Side-chain replacements in a minibinder for an SRPBCC domain protein

The target is a ligand-binding SRPBCC domain-containing protein from Cytophagales.

Target sequence: MHLLLQTHVNQAPATVWAGFTRNLFNQLSPPFPPVDVVRFDGCLTGDIVHLRLNFLLFRQDWISLITDQQTTPNEIFFIDEGTKLPFFLTYWQHRHRLLTDPAGGTIIADDITFRTPFWLTDYLMYPLMWLQFAYRKPIYRRIFS

Starting binder sequence: MDDDDKELKERFKRLMQKQFAGMKRVQAILKKYDEKGGDDDDEEVEEELAEIFRLQFESMQELVELLLEAKEKQ

The two are predicted to dock like this:
């Protein structure tokens, strides 16, 4: 399954990039499930991010490796790839893109590919994943206004 | 087993309907937010989305339980 959500913010790409911190990711956390940021090295190649998802009856770990980070004239991006995923995911790649908007500001793009154990559960999971990243839109605009 | 399978299929169907209805509500909220330019309503939209997440909470938990039940039957 593939998701792409885009949000325009007023701040320039370099300023937005400086704001991609542990504090930002705490603020972006979805209301469900509650998430603990166990480890956050940063957004550079080789960095590790460890999230703990707290379901009512159990916890699941989500560990990502930042596999690439590049800065080009029109884009700053980094890619996180799941190395240990919750049991309901078999694949996770998230390209975080900060694109220069020619009209001013930055387009923050969440470009995601994921898979679950079964094709039917991909379809069940899609609206939930979409909501997780749709929730970010007003937050991005508030923080990077 | 046939009765159990029918019940699981009905639970899946109800979850699918709930999930897509929630998504449709959020799409409508974000369309209106984008049309306004998003300048002064950011926190209000955050609250509306958070409320939809709270209403989806049972649906999310039930989906996770269904996936655990399916895994245990392997």
């Amino acid at each position: 399954m593939h998701l792409l959500l885009q949000t325009h913010v007023n701040q320039a790409p370099a300023t937005v990039w400086a704001g991609f911190t542990r504090n930002l990711f705490n603020q972006l956390s979805p209301p469900f499930p509650p998430v603990d940021v166990v480890r956050f090295d940063g957004c550079l190649t080789g960095d590790i991010v460890h999230l703990r998802l707290n379901f009512l009856l159990f916890r699941q770990d989500w560990i990502s490796l930042i596999t690439d980070q590049q800065t080009t004239p029109n884009e700053i991006f980094f890619i996180d790839e799941g190395t240990k995923l919750p049991f309901f995911l078999t694949y996770w790649q998230h390209r975080h893109r900060l694109l220069t908007d020619p009209a001013g500001g930055t387009i923050i793009a969440d470009d995601i590919t994921f898979r679950t154990p079964f094709w039917l559960t991909d379809y069940l999971m899609y609206p939930l994943m979409w909501l997780q990243f749709a929730y970010r839109k007003p937050i991005y605009r508030r923080i990077f206004s | 087993m046939d009765d159990d399978d029918k019940e699981l299929k009905e639970r899946f169907k109800r979850l699918m309907q709930k999930q897509f209805a929630g998504m449709k509500r959020v799409q409508a909220i974000l369309k209106k937010y984008d049309e306004k330019g998003g300048d002064d309503d950011d926190e209000e939209v955050e609250e509306e989305l958070a409320e939809i997440f709270r209403l989806q909470f049972e649906s999310m938990q039930e989906l996770v339980e269904l996936l655990l039940e399916a895994k245990e039957k392997q």

All structures and outcomes described here were predicted by computation, and none was measured in an experiment.

The first design changed binder glutamate 46 to threonine and phenylalanine 57 to methionine. Glu46 had lain against the target's Pro138 and Ile139 and formed a salt bridge with Arg142, while Phe57 had touched the target's Phe32 and Leu56. The design ranked level with the starting sequence, which remained the parent. Thr46 met the target's Tyr135 instead, and Met57 kept only Phe32, suggesting that the salt bridge was dispensable.

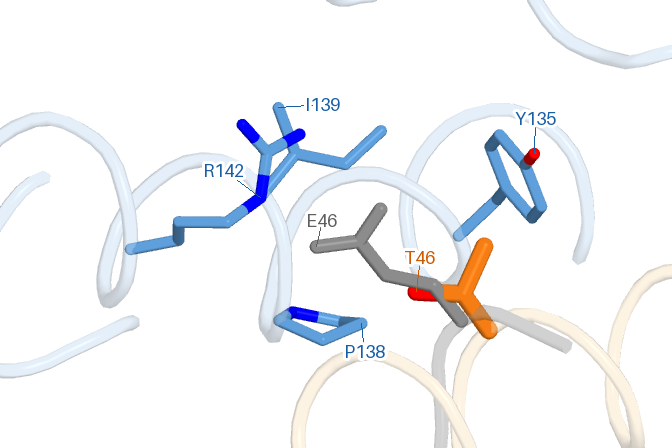
Binder glutamate 46 to threonine near target Tyr135, Pro138, Ile139 and Arg142, with the old side chain gray, the new one orange and target residues blue. Throughout, dashed lines are the polar contacts of just the one model drawn; the text counts only contacts that most of the models share.

Glutamine 27, which rested against the target's Trp130 from the binder's first helix, was changed to methionine. The design ranked far lower and was discarded. It could not be placed reliably on the target, and the old contact offers no clear explanation.

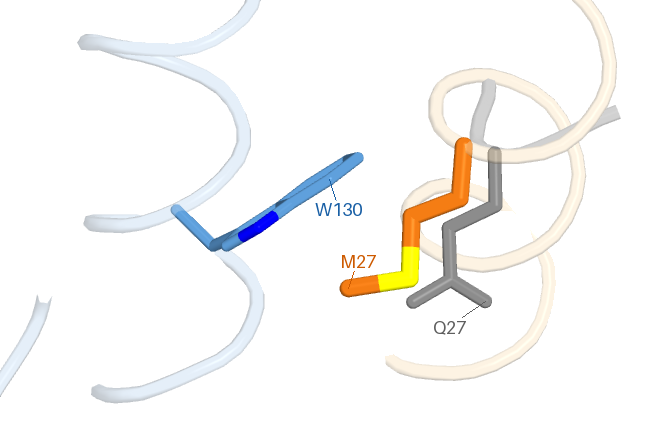
Glutamine 27 to methionine beside target Trp130, with the variant overlaid on the parent's pose.

In the second helix, valine 64 to serine altered a residue nestled among the target's Phe55, Phe58 and Phe87. The modelled interaction got weaker, so valine stayed. The binder's placement became uncertain, probably because a small polar side chain is a poor partner for aromatic rings.

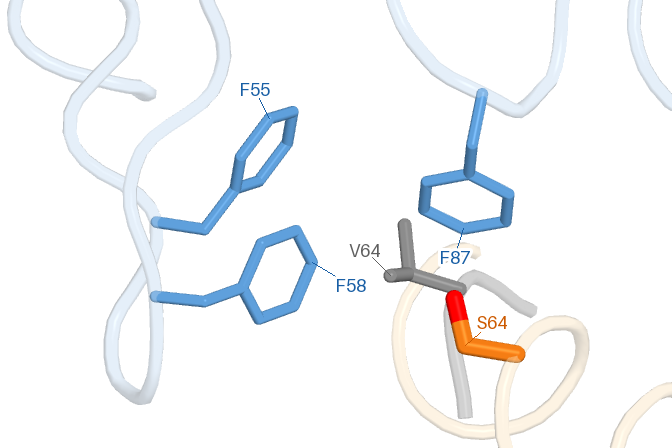
Valine 64 to serine among target Phe55, Phe58 and Phe87.

Another design paired valine 64 to isoleucine, at that same aromatic patch, with glutamine 74 to isoleucine, at the binder's tip, which had grazed the target's Phe118. The ranking held steady, and neither replacement was kept. Ile64 reached the same phenylalanines, Ile74 made no lasting contact, and binder Leu30 picked up the target's Lys137. Position 64 seemed to accept either branched hydrophobic residue.

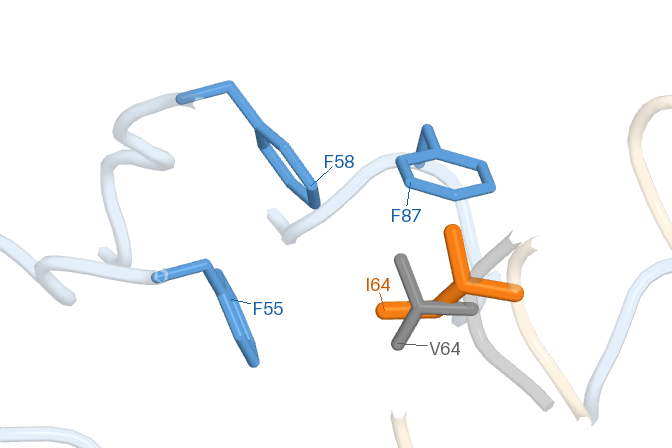
Valine 64 to isoleucine among target Phe55, Phe58 and Phe87.

Glycine 37, in the loop between the binder's helices and only just within reach of the target's Arg141, became glutamate. With the rank essentially unchanged, the parent sequence stood. Binder Tyr33 gained a backbone hydrogen bond to Arg141, but Glu37 found no stable partner. An opposite charge nearby evidently does not guarantee a salt bridge.

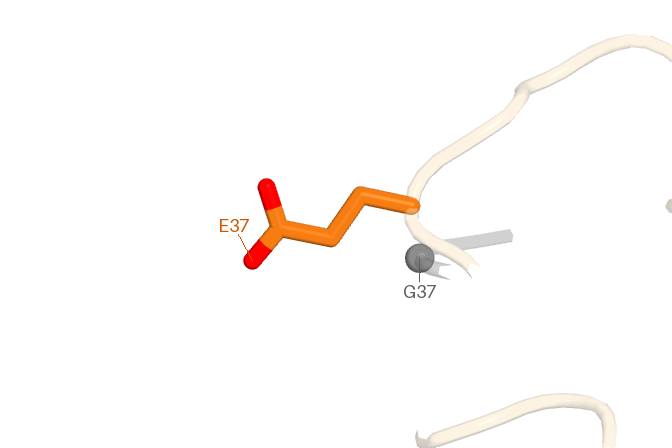
Glycine 37 to glutamate, with no target residue close enough to be drawn.

Tyrosine 33 to phenylalanine was combined with glutamine 74 to arginine. The tyrosine had lain along the target's Lys137, Pro138 and Arg141, and the glutamine had brushed Phe118. This pair ranked worse and was dropped. Phe33 retained those neighbors and added a backbone hydrogen bond to Arg141, binder Leu30 reached the target's Lys137, and Arg74 held no contact. These contacts do not explain the decline, and neither replacement can be singled out.

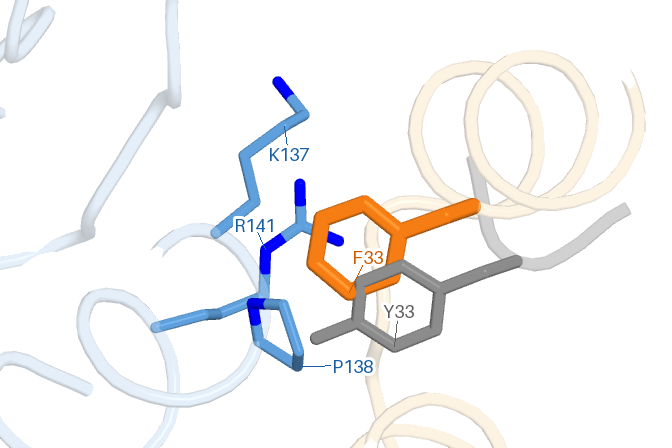
Tyrosine 33 to phenylalanine beside target Lys137, Pro138 and Arg141.

Phenylalanine 20 to tyrosine added a hydroxyl to a first-helix ring that sat against the target's Pro127. The modelled interaction got stronger, and this design became the parent sequence. Tyr20 kept the proline contact and formed a hydrogen bond with the backbone of the target's Tyr123. The gain likely came from adding a polar anchor without sacrificing the ring's packing.

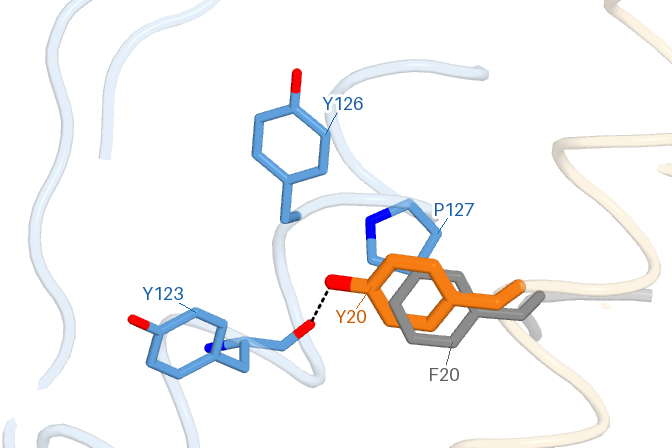
Phenylalanine 20 to tyrosine near target Tyr123, Tyr126 and Pro127.

Farther along that helix, leucine 30 to glutamine changed a residue touching the target's Ala134 and Lys137. The design ranked much worse, and leucine was retained. No dependable binding arrangement emerged. Leucine probably covers the alanine and the hydrocarbon stem of the lysine, a role poorly suited to an amide.

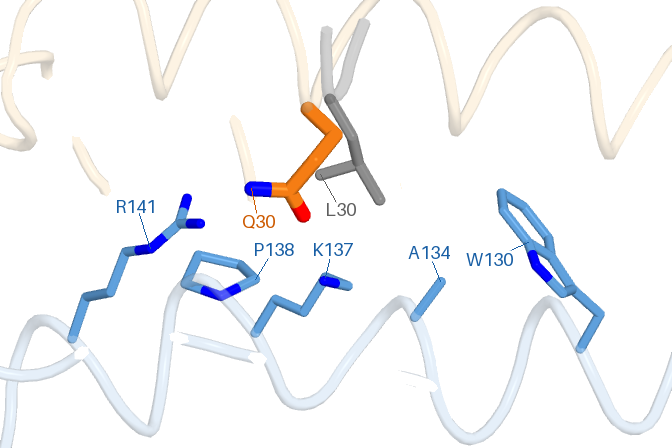
Leucine 30 to glutamine near target Trp130, Ala134, Lys137, Pro138 and Arg141.

Glutamine 56 to valine and glutamine 61 to lysine came together in the second helix. Gln56 had touched the target's Leu128 and Leu131, and Gln61 the target's Leu56. The design ranked about the same and was set aside. Val56 kept only Leu131, Lys61 had no persistent partner, and binder Arg54 lost the target's Phe32. Those lost contacts apparently contributed little.

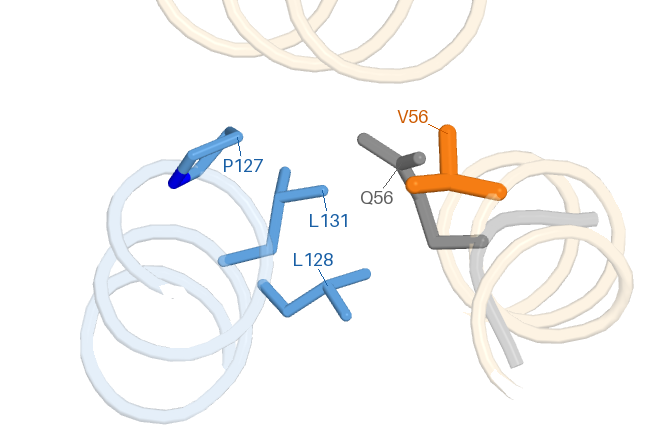
Glutamine 56 to valine near target Pro127, Leu128 and Leu131.

Glutamine 19, facing the target's Pro127 and Leu128, was replaced with alanine. This design ranked higher and took over as the parent sequence. Ala19 preserved both contacts, and binder Leu15 now reached the target's Leu124. A small, helix-favoring residue may have let the first helix settle closer, while removing an amide from a nonpolar surface.

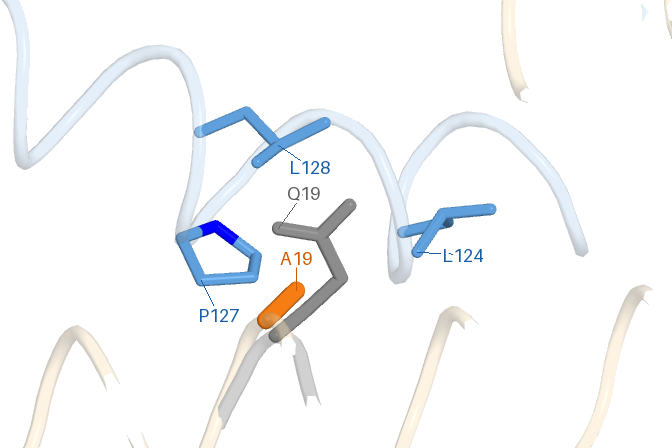
Glutamine 19 to alanine near target Leu124, Pro127 and Leu128.

The next design changed valine 26 to tryptophan, where the binder met the target's Trp130 and Leu131. The modelled interaction got far weaker, and the replacement was rejected. The prediction no longer settled on a trustworthy complex, most likely because the bulky indole could not fit a space suited to valine.

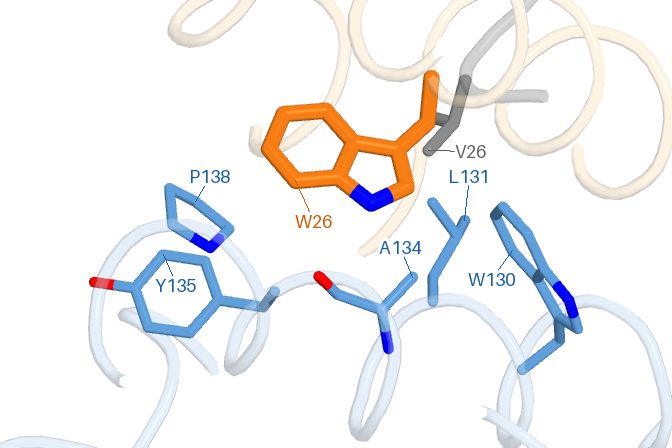
Valine 26 to tryptophan near target Trp130, Leu131, Ala134, Tyr135 and Pro138.

Glutamate 46 to methionine removed the charge from the residue that touched the target's Pro138 and Ile139 and paired with Arg142. The rank hardly moved, leaving the parent sequence in place. Met46 lay against all of these residues, so nonpolar contact may have made up for the salt bridge.

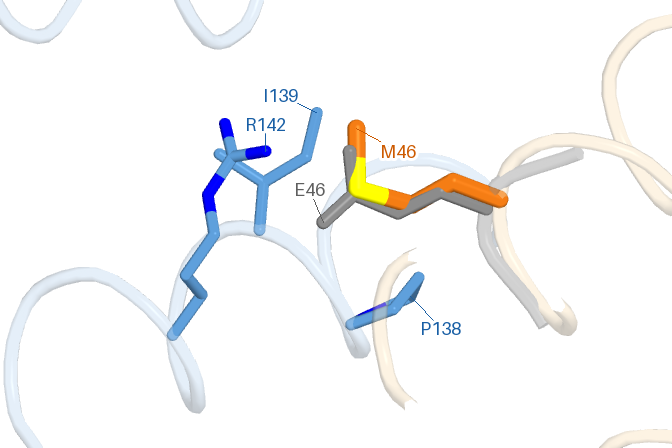
Glutamate 46 to methionine beside target Pro138, Ile139 and Arg142.

Glutamate 46 to glutamine, at the same site, was then joined by phenylalanine 53 to methionine. Phe53 had contacted the target's Pro30, Pro31, Phe32, Leu131 and Gln132. The design ranked better, and both replacements entered the parent sequence. Gln46 formed hydrogen bonds with the target's Tyr135 and Arg142 while lying against Tyr135, Pro138 and Ile139. Met53 gave up Pro30 and Phe32, kept the rest and reached Tyr135. The amide's bonds, the methionine's flexibility or both could have helped, since neither replacement was tested alone.

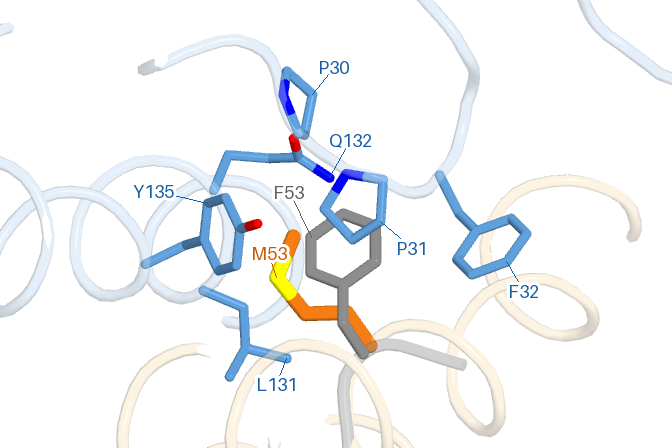
Phenylalanine 53 to methionine among target Pro30, Pro31, Phe32, Leu131, Gln132 and Tyr135.

Phenylalanine 57 to isoleucine exchanged a ring that touched the target's Phe32, Pro33 and Leu56 for a branched chain. The modelled interaction got stronger, and the replacement was carried forward. Ile57 touched only Phe32, which binder Met60 now also reached, while binder Gln56 lost the target's Leu131. A compact residue may have helped the helix seat against this target loop. Methionine had brought no gain here, though in a different parent and alongside another replacement.

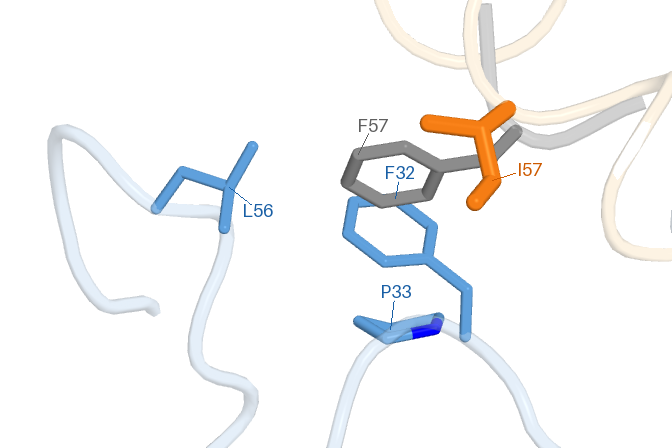
Phenylalanine 57 to isoleucine near target Phe32, Pro33 and Leu56.

Methionine 53 to threonine was tried with arginine 54 to phenylalanine. Met53 had spanned the target's Pro31, Leu131, Gln132 and Tyr135, whereas Arg54 had only skimmed Pro31. Ranking lower, the design was not kept. Thr53 retained just Pro31, and Phe54 had no consistent contact. Binder Tyr20 gained packing against the target's Tyr123, and binder Gln56 met the target's Pro31 and hydrogen-bonded to the Phe32 backbone. However, binder Tyr33 and Asp34 lost the target's Lys137, and Tyr33 lost its backbone bond to Arg141. Threonine may have been too short to fill the site, allowing the binder to shift.

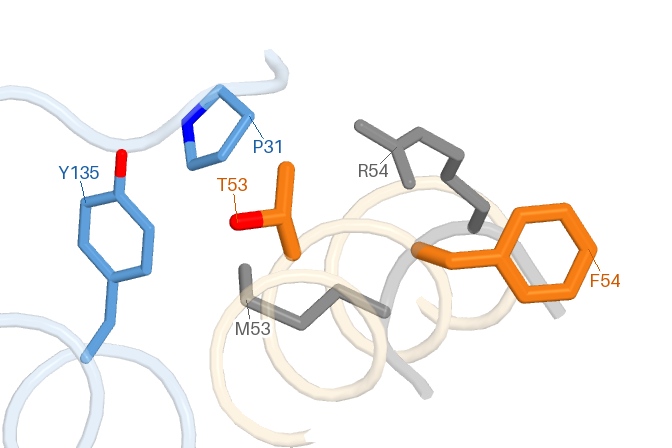
Methionine 53 to threonine and arginine 54 to phenylalanine near target Pro31 and Tyr135, with the parent binder overlaid on the new pose.

Glutamine 27 to lysine, beside the target's Trp130, was paired with leucine 55 to glutamine, at a position with no regular target contact. The design ranked alongside the parent sequence and did not displace it. Lys27 still lay against Trp130, and Gln55 stayed clear of the interface, which probably explains the tolerance.

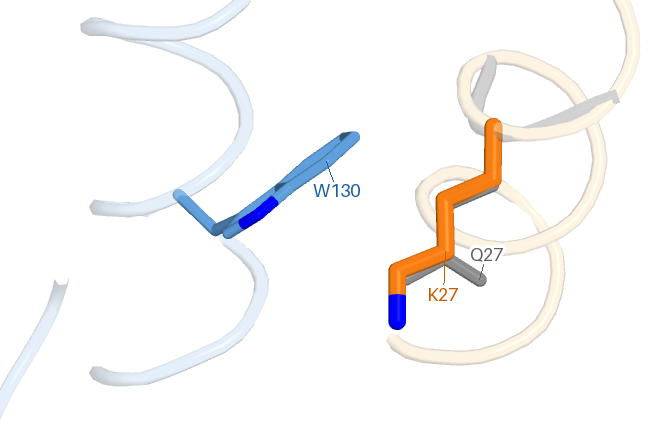
Glutamine 27 to lysine beside target Trp130, in the design that also carried leucine 55 to glutamine.

Glutamine 27 to lysine was also made alone, again changing the neighbor of the target's Trp130. The modelled interaction was about as strong as before, so glutamine stayed. Lysine maintained the contact. Given the earlier result with methionine, this position may prefer a long side chain with a polar end.

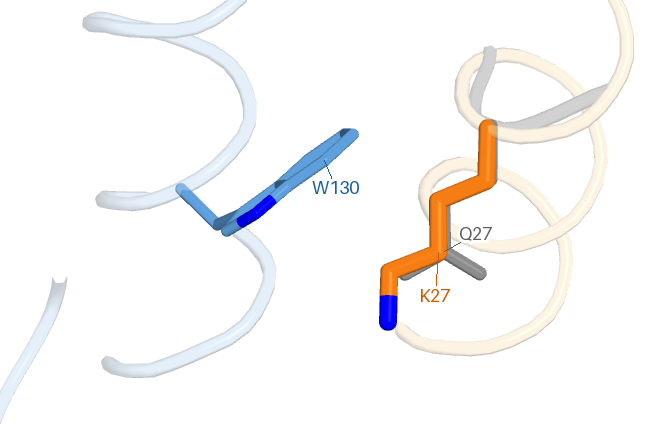
Glutamine 27 to lysine beside target Trp130.

Arginine 54 to phenylalanine was made by itself, at the residue that skimmed the target's Pro31. The rank was much the same, and the parent sequence was retained. Phe54 rested against Pro31 without evident benefit. This pointed to threonine 53 as the likelier cause of the earlier pair's decline.

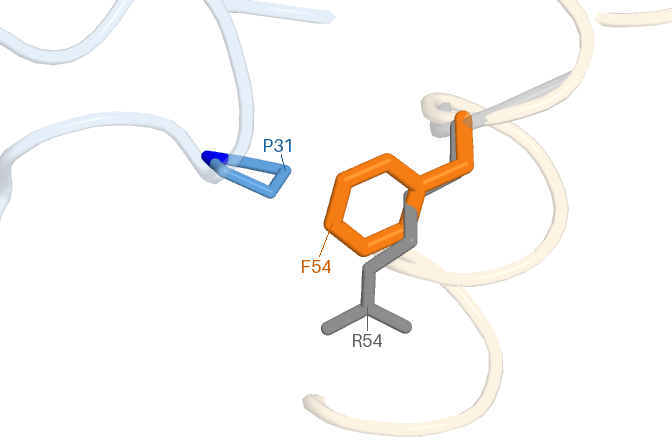
Arginine 54 to phenylalanine beside target Pro31.

The best design overall carried glutamine 19 to alanine, phenylalanine 20 to tyrosine, glutamate 46 to glutamine, phenylalanine 53 to methionine and phenylalanine 57 to isoleucine. It ranked far higher than the starting sequence, and its interface was predicted with confidence.

Final binder sequence: MDDDDKELKERFKRLMQKAYAGMKRVQAILKKYDEKGGDDDDEEVQEELAEIMRLQIESMQELVELLLEAKEKQ

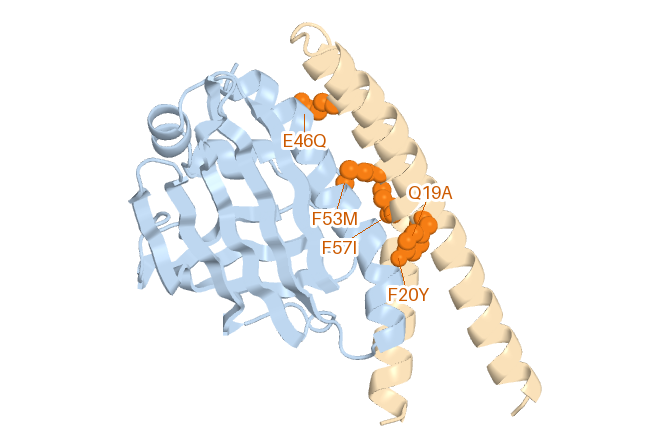
The whole final complex, with the target pale blue, the binder pale orange and side chains that differ from the start shown as orange spheres.

The predictions favor a largely hydrophobic binder face along the target's helical stretch from Leu120 to Arg142, with a few well-placed polar groups. On the binder's first helix, they favor alanine at 19 against the target's Pro127 and Leu128, tyrosine at 20 to bond with the Tyr123 backbone, compact valine at 26 and leucine at 30. Glutamine or lysine suits position 27, and Tyr33 lies along the target's Lys137, Pro138 and Arg141. Binder Phe12, Met16, Met23, Leu49, Met60, Leu63 and Leu67 also line the interface but were never varied.

On the second helix, the predictions favor glutamine at 46 together with methionine at 53 around the target's Tyr135, isoleucine at 57 against Phe32, and valine or isoleucine at 64 against Phe58 and Phe87. A salt bridge from position 46 appears unnecessary, and the replacements at 37, 54 and 55 offered no predicted gain. The choices to avoid are a bulky ring at 26, methionine at 27, polar residues in place of Leu30 or Val64, and probably a short side chain at 53.